Designing a minibinder against a bacterial cyclophilin-like protein

The target is a cyclophilin-like domain-containing protein from bacteria, possibly shown here as a single domain.

Target sequence: MQVTIRTAGRSVAVILDDTAIARDFAAFLPLKLELSDYGKVEKIADLPRSLDVAAEAAGYSPATGDVAFYAPWGNLAIFLHEFRYSDGLVRLGRIDAGLDVLAAPGALTVTIEATSVASQTIKGSQT

Starting binder sequence: MAKNMSIKKLKKKIKKVQKKVKKKYPKSIPEDELDRFLFYFESQAEKLVKDPKMTISSVMKKATKKFSKKPLLLALFKELLKEIFN

A model of the two together, with the target as the first chain:
């Protein structure tokens, strides 16, 4: 599933993982959020409610471009650089294009929405 | 009232307090969560000094909402505000 982050007429493409928590995140969309800095490594935003994390939300070491959920505080985290192992961090997906849109220091007001499938009429059996 | 200090003085006080917290705080808070907490505290304290419209009361209201399910972090936030701004 693809998701679009929009700010100031620019777009960021996100590919969500095929996981239950990523589908739970997608069910909240569309969202309007304020992304703020956590250090120089990530942008974060509070979500309107916690995501349904599996009992095995053990954490991981994020890579550049990862979109994740920080379960202890219920916030979205978008990684501009790799970061150390973080307990309670769960990956939702990754940025496919436009990471530089988010790289500037400072707060950003964004909208996050499911990427529109503009045409549903092409149900042809083309392979 | 006590928010009449320079950013330089504030950062010096925060650095000192953060060292004390990392040495003494219970292991019940994971290291990454404590690091994120101390960053949030520093950010709020800097806003309090820089913005004349912000008050200690408004910062505490935000912290109470943010840490409503984290009583140890809320108690620590109150303690640090008192220590820095008295």
């Amino acid at each position: 599933m693809q998701v679009t982050i929009r700010t100031a007429g620019r777009s960021v493409a996100v590919i969500l993982d095929d996981t239950a928590i990523a589908r739970d995140f997608a069910a909240f969309l569309p969202l309007k959020l304020e992304l703020s800095d956590y250090g120089k490594v990530e942008k974060i935003a509070d979500l309107p409610r916690s995501l349904d994390v599996a009992a095995e939300a053990a954490g991981y070491s994020p890579a550049t471009g990862d979109v994740a959920f920080y379960a202890p505080w219920g916030n979205l985290a978008i990684f501009l650089h790799e970061f150390r192992y973080s307990d309670g961090l769960v990956r939702l997906g990754r940025i496919d294009a436009g990471l530089d849109v988010l790289a500037a220091p400072g707060a950003l007001t964004v909208t996050i929405e499911a990427t529109s499938v503009a045409s549903q009429t092409i149900k042809g059996s083309q392979t | 009232m006590a928010k009449n200090m320079s950013i330089k003085k504030l950062k010096k006080k925060i650095k000192k307090v953060q060292k004390k917290v990392k040495k003494k705080y219970p292991k019940s808070i994971p290291e990454d969560e404590l690091d994120r907490f101390l960053f949030y505290f520093e950010s709020q304290a800097e806003k309090l000094v820089k913005d004349p419209k912000m008050t200690i009361s408004s910062v505490m209201k935000k912290a109470t909402k943010k840490f409503s399910k984290k009583p140890l972090l809320l108690a620590l936030f109150k303690e640090l505000l008192k220590e820095i701004f008295n």

Nothing here was measured: every structure and every effect on binding comes from a prediction model.

The first mutant combines Phe39Ile and Lys47Ala in the binder's second helix with Leu76Ile in its fourth. Phe39 rests against the target's Tyr38 and Gly39, while Lys47 and Leu76 make no lasting contact with the target. Computed binding goes up, and this mutant becomes the parent sequence. Ile39 keeps only the Tyr38 contact. Elsewhere in the binder, Tyr40 reaches target Ile44, Ser43 hydrogen bonds to the backbone of target Gly39, and Lys66 hydrogen bonds to target Asn75, though Asp32 leaves target Ser86. The smaller side chain at 39 may let the helix settle better, but no single substitution can be credited.

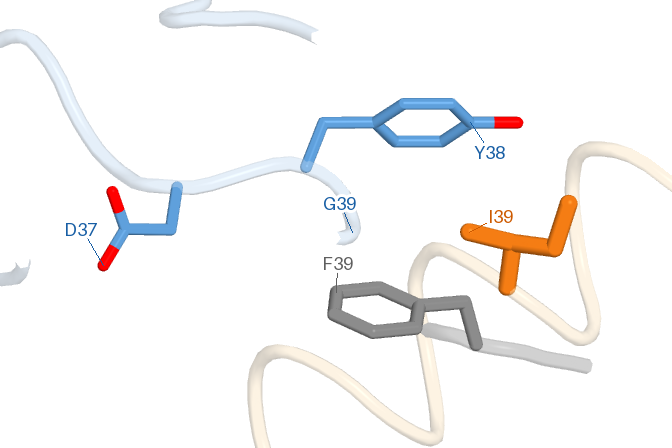
Phe39Ile near target Asp37, Tyr38 and Gly39, with the old side chain in gray, the new one in orange and target residues in blue. The close-ups each come from a single predicted structure, whose polar contacts are dashed; the text follows the consensus of the predictions, so the two can differ.

Next come Arg36Met, Ile39Ser and Gln44His, all in the second helix. Arg36 forms a salt bridge with target Glu42, lies against target Tyr38, Tyr70 and Trp73, and hydrogen bonds to that Tyr38 through the backbone. Ile39 touches the same tyrosine, and Gln44 only grazes target Ser36 and Asp37. Predicted affinity falls sharply, so the parent sequence stays. The model cannot place this mutant reliably. Methionine lacks the charge to pair with Glu42, and serine offers an aromatic ring little nonpolar surface, so either could contribute.

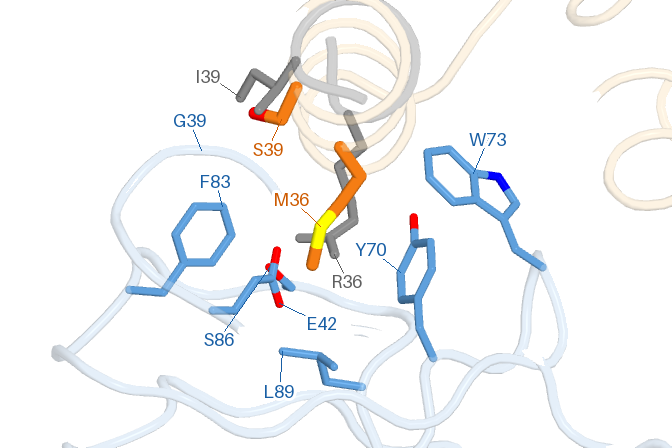
Arg36Met and Ile39Ser, with target residues including Gly39, Glu42, Tyr70 and Trp73.

Ser43Thr alters the second-helix residue that hydrogen bonds to the backbone of target Gly39. The substitution is favored by the calculation and is carried forward. Thr43 preserves that bond and also touches target Asp37, while binder Asp32 gains contact with target Asp87. Threonine retains the hydroxyl and adds a methyl group, which probably fills a little space without sacrificing the polar interaction.

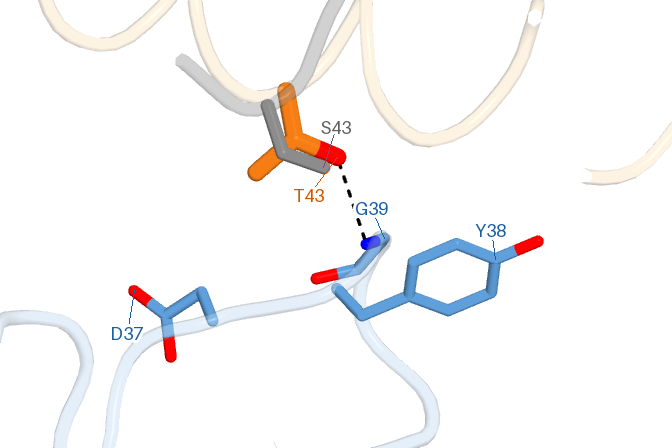
Ser43Thr beside target Asp37, Tyr38 and Gly39.

Tyr40Ala shortens a second-helix side chain that touches target Tyr38, Ile44 and Trp73. This mutant is predicted to bind much more weakly and is dropped. Ala40 reaches only Tyr38, and the binder shifts. Its Arg36 loses target Trp73 and the backbone bond to target Tyr38, meeting target Phe83 instead, while its Asp32 trades a bond to the backbone of target Asp87 for one to target Tyr70. The large ring seems to help seat the whole helix.

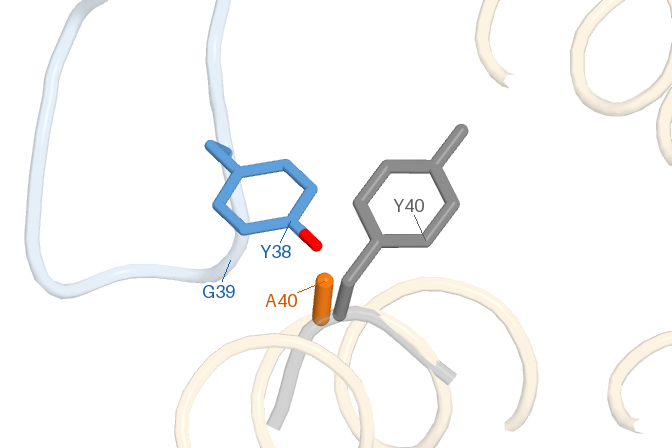
Tyr40Ala near target Tyr38 and Gly39, with the old binder laid onto the new pose.

In the third helix, Ser57Lys replaces a residue with no steady contact with the target. Computed binding is essentially unchanged, and the parent sequence keeps serine. Lys57 finds no partner either, which probably explains why its added length and charge matter so little.

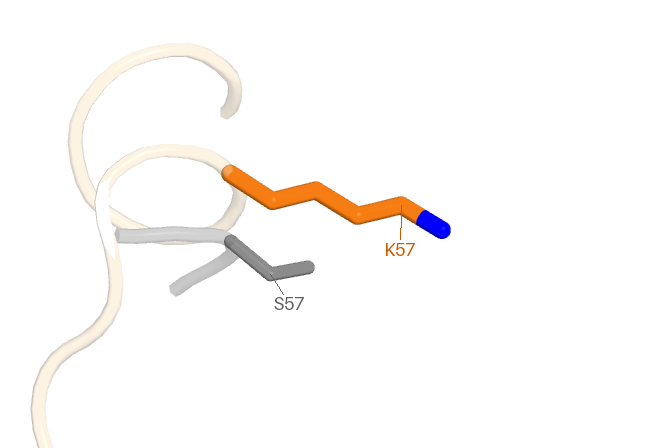
Ser57Lys, with no target residue close enough to be drawn.

Glu33Leu returns to the second helix, where Glu33 both leans on target Trp73 and hydrogen bonds to it. The calculation strongly disfavors the mutant, and it is set aside. Leu33 still touches the tryptophan but cannot accept a hydrogen bond. Binder Leu73 also loses target Trp73, and binder Asp32 loses its side-on contact with target Asp87. A tryptophan has a polar ring NH as well as greasy faces, and this position appears to need a partner for that NH.

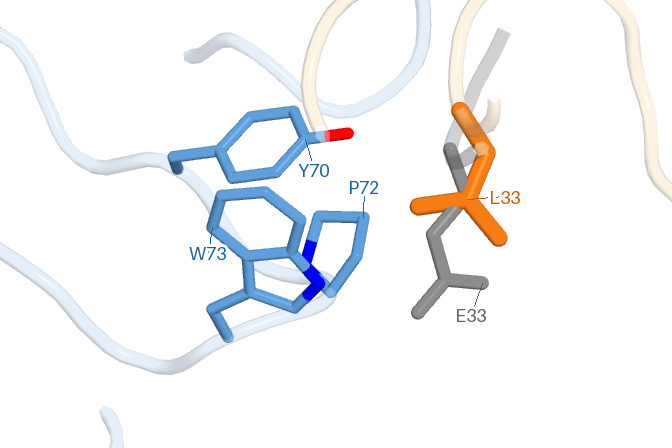
Glu33Leu beside target Tyr70, Pro72 and Trp73.

One turn along the helix, Phe37His changes another residue lying against target Trp73. Predicted affinity drops steeply, and Phe37 is retained. His37 still touches the tryptophan, so the contacts alone do not explain the loss. A smaller, more polar ring may cover the indole less well and cost more to remove from water.

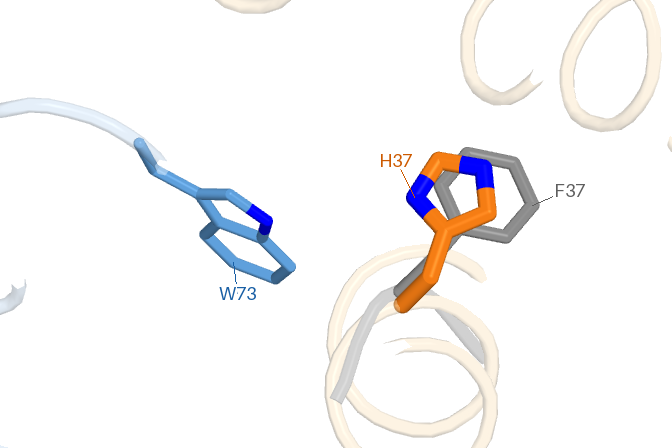
Phe37His beside target Trp73.

The next mutant carries Asp35Leu in the second helix, Phe67Ile in the third, and Lys70Pro in the loop that follows. Asp35 has only a marginal contact with target Arg84 here, Phe67 sits against target Trp73, and Lys70 brushes target Pro72 and Trp73. Computed binding goes down a long way, leaving the parent sequence in place. No dependable bound arrangement emerges. Losing a negative charge near the arginine, losing a ring beside the tryptophan, and stiffening the loop with proline are all possible causes.

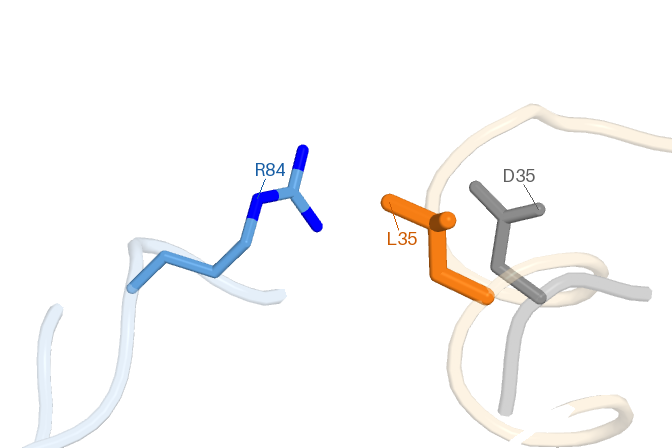
Asp35Leu near target Arg84.

Arg36Ile, Lys66Asp and Lys70Ile together replace three basic residues. Arg36 pairs with target Glu42 among target Tyr38, Tyr70 and Trp73. Lys66, in the third helix, pairs with target Asp46 and touches Trp73, which Lys70 only skims. The mutant is predicted to bind far more weakly and is not kept. Again the model is unsure where the binder sits. Neither salt bridge can survive these substitutions, and Asp66 could repel target Asp46, although the individual effects cannot be separated.

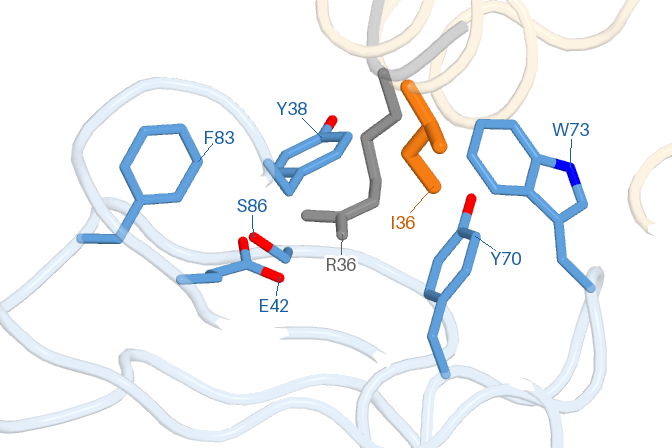
Arg36Ile laid onto the earlier design's pose, with target residues including Tyr38, Glu42, Tyr70 and Trp73.

Lys50Glu reverses a charge farther along the second helix, at a position with no persistent target contact. Predicted affinity rises, and this becomes the parent sequence. Glu50 makes no steady contact either, so the interface offers no direct explanation. One possibility is that it eases repulsion within this lysine-rich binder.

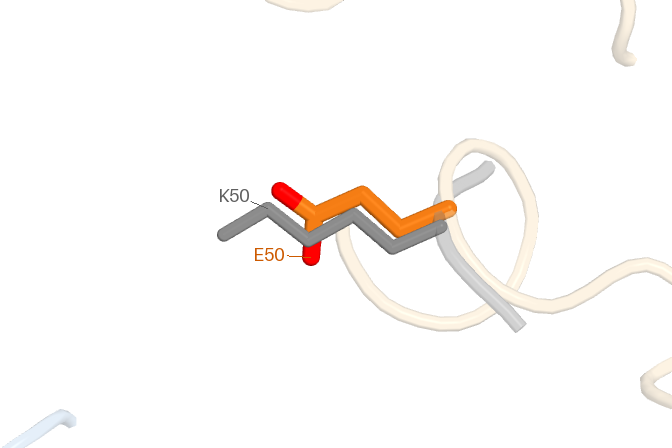
Lys50Glu, with no target residue within drawing range.

Asp32Ala, Lys66Gln and Phe67Ile are then made together. Asp32, in the second helix, forms a salt bridge with target Arg84, touches target Ser86 and Asp87, and hydrogen bonds to the backbone of Asp87 despite their like charges. Lys66 engages target Asp46, Trp73 and Asn75, and Phe67 adjoins the same tryptophan. This combination is heavily disfavored by the calculation and is discarded. The binder moves: Ala32 touches target Arg84 and Ser86, Gln66 bonds to target Ser36 and the Asp37 backbone, and Ile67 meets target Tyr38 and Trp73. Binder Glu31 picks up the salt bridge to Arg84, but binder Arg36 and Phe37 both lose Trp73. The new contacts apparently do not make up for the disrupted ones.

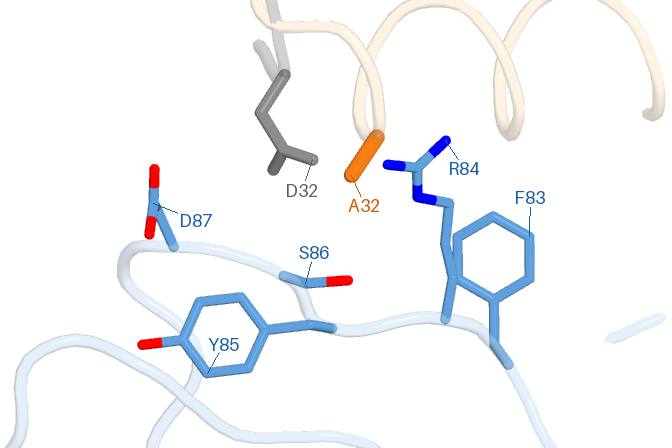
Asp32Ala beside the target loop from Phe83 to Asp87.

Asp32Gln alone revisits the residue that pairs with target Arg84 and sits close to target Asp87. Computed binding holds about level, so the parent sequence keeps aspartate. Gln32 gives up the salt bridge but hydrogen bonds to the backbone of target Tyr85 and Asp87. That bonding, with relief from the like charge on Asp87, may offset the loss. Evidently the prediction does not depend on a negative charge here.

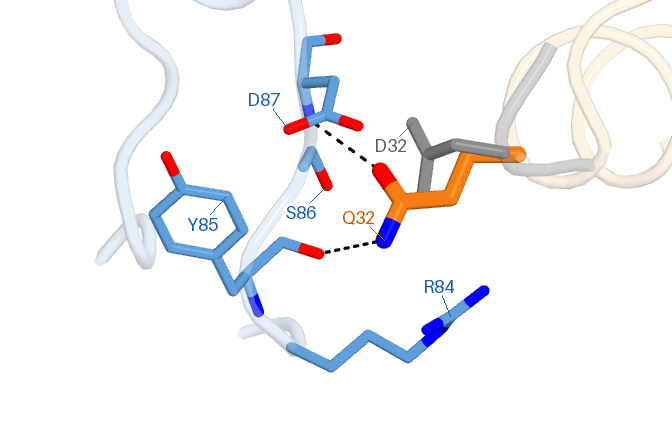
Asp32Gln beside target Arg84, Tyr85, Ser86 and Asp87.

Glu33Ala trims the side chain that touches and hydrogen bonds to target Trp73. Predicted affinity falls markedly, and Glu33 stays. Ala33 makes only a glancing contact with target Tyr70, and binder Leu73 again loses the tryptophan. Both a large and a small nonpolar replacement fare badly, which points to the missing hydrogen bond as the shared cause.

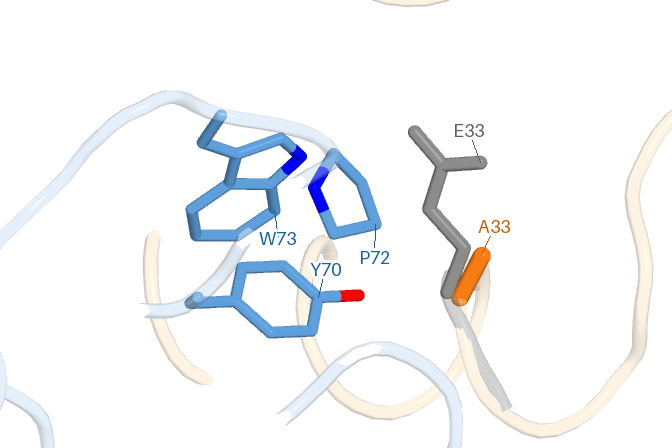
Glu33Ala near target Tyr70, Pro72 and Trp73.

Ala2Pro, Pro26Gly and Ser68Lys all fall in binder loops, at positions without regular target contact. The calculation shows no real preference, and the parent sequence is unchanged. The new residues also stay clear of the target, suggesting that these loop positions tolerate variation, at least in this combination.

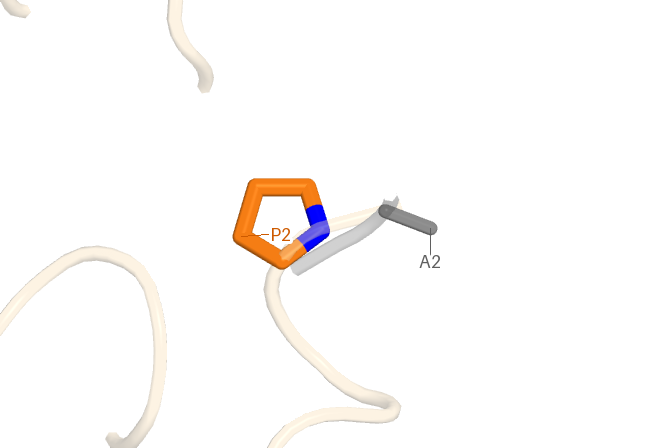
Ala2Pro, with the old binder laid onto the new pose and no target residue near enough to draw.

Another mutant joins Tyr40Phe, Lys66Val and Lys70Phe. In this parent sequence Tyr40 touches target Tyr38, Lys66 engages target Asp46, Trp73 and Asn75, and Lys70 lightly brushes target Pro72 and Trp73. Computed binding goes down substantially, and the substitutions are not adopted. Phe40 touches target Tyr38 and Ile44, and Phe70 settles against Pro72 and Trp73, but Val66 hardly reaches Asp46 or Trp73. Added nonpolar contact may be a poor exchange for the salt bridge and hydrogen bond of Lys66, though the other two substitutions could share the blame.

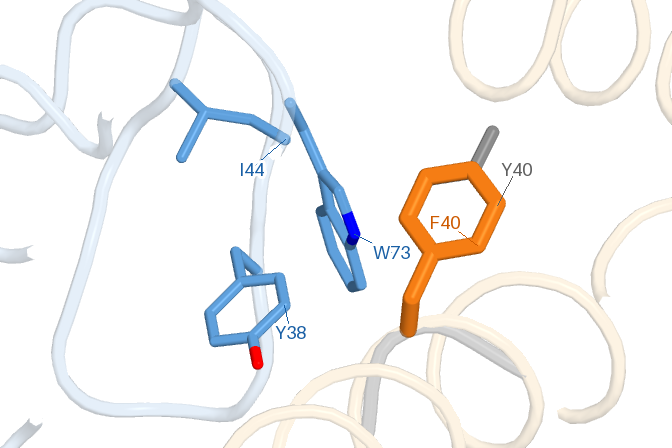
Tyr40Phe with target Tyr38, Ile44 and Trp73.

Val17Ala and Val21Thr in the first helix are paired with Leu80Met in the fourth, and none of the original residues holds a contact with the target. Predicted affinity stays about the same, so the parent sequence stands. The replacements remain off the interface, and the modelled fold presumably accommodates them.

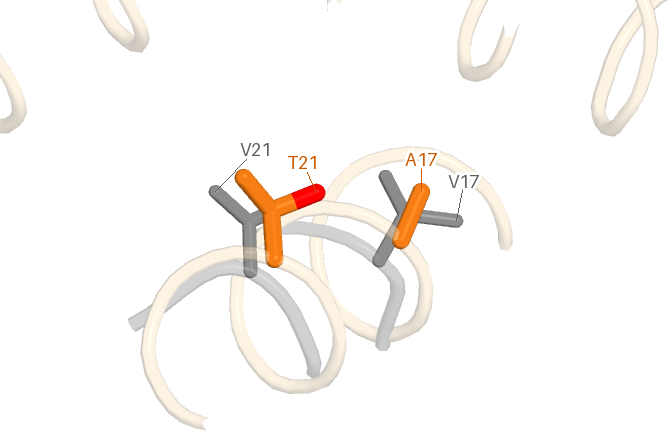
Val17Ala and Val21Thr, with no target residue close enough to appear.

The best design overall carries Phe39Ile, Ser43Thr, Lys47Ala, Lys50Glu and Leu76Ile. It is predicted to bind much more tightly than the starting binder, and the model is confident about its interface.

Final binder sequence: MAKNMSIKKLKKKIKKVQKKVKKKYPKSIPEDELDRFLIYFETQAEALVEDPKMTISSVMKKATKKFSKKPLLLAIFKELLKEIFN

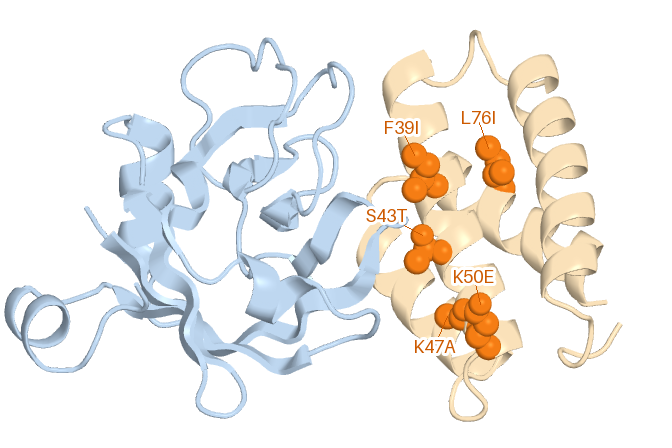
The final complex, with the target in pale blue, the binder in pale orange and side chains that differ from the start as orange spheres.

The predictions favor a binder that surrounds the target's Trp73 with both nonpolar surface and a hydrogen bond acceptor. Binder Phe37, Phe67 and Leu73 supply the surface, and Glu33 the acceptor. Single substitutions argue against leucine or alanine at 33 and histidine at 37. Along the same helix, the calculation prefers a large ring to alanine at 40, beside target Tyr38, and threonine to serine at 43, against target Asp37 and Gly39. Isoleucine is a workable choice at 39.

Long, positive side chains appear to suit binder positions 36 and 66, where they reach target Glu42 and Asp46 while lying along Trp73. Every mutant that replaces either is strongly disfavored, though always with other substitutions present. At the edge, binder Asp32 and Asp35 pair with target Arg84, and position 32 also accepts a glutamine that bonds to the loop's backbone. Positions away from the target are mostly tolerant, with glutamate preferred to lysine at 50. Above all, the predictions advise against stripping the polar partners and aromatic rings from around Trp73 and Tyr38.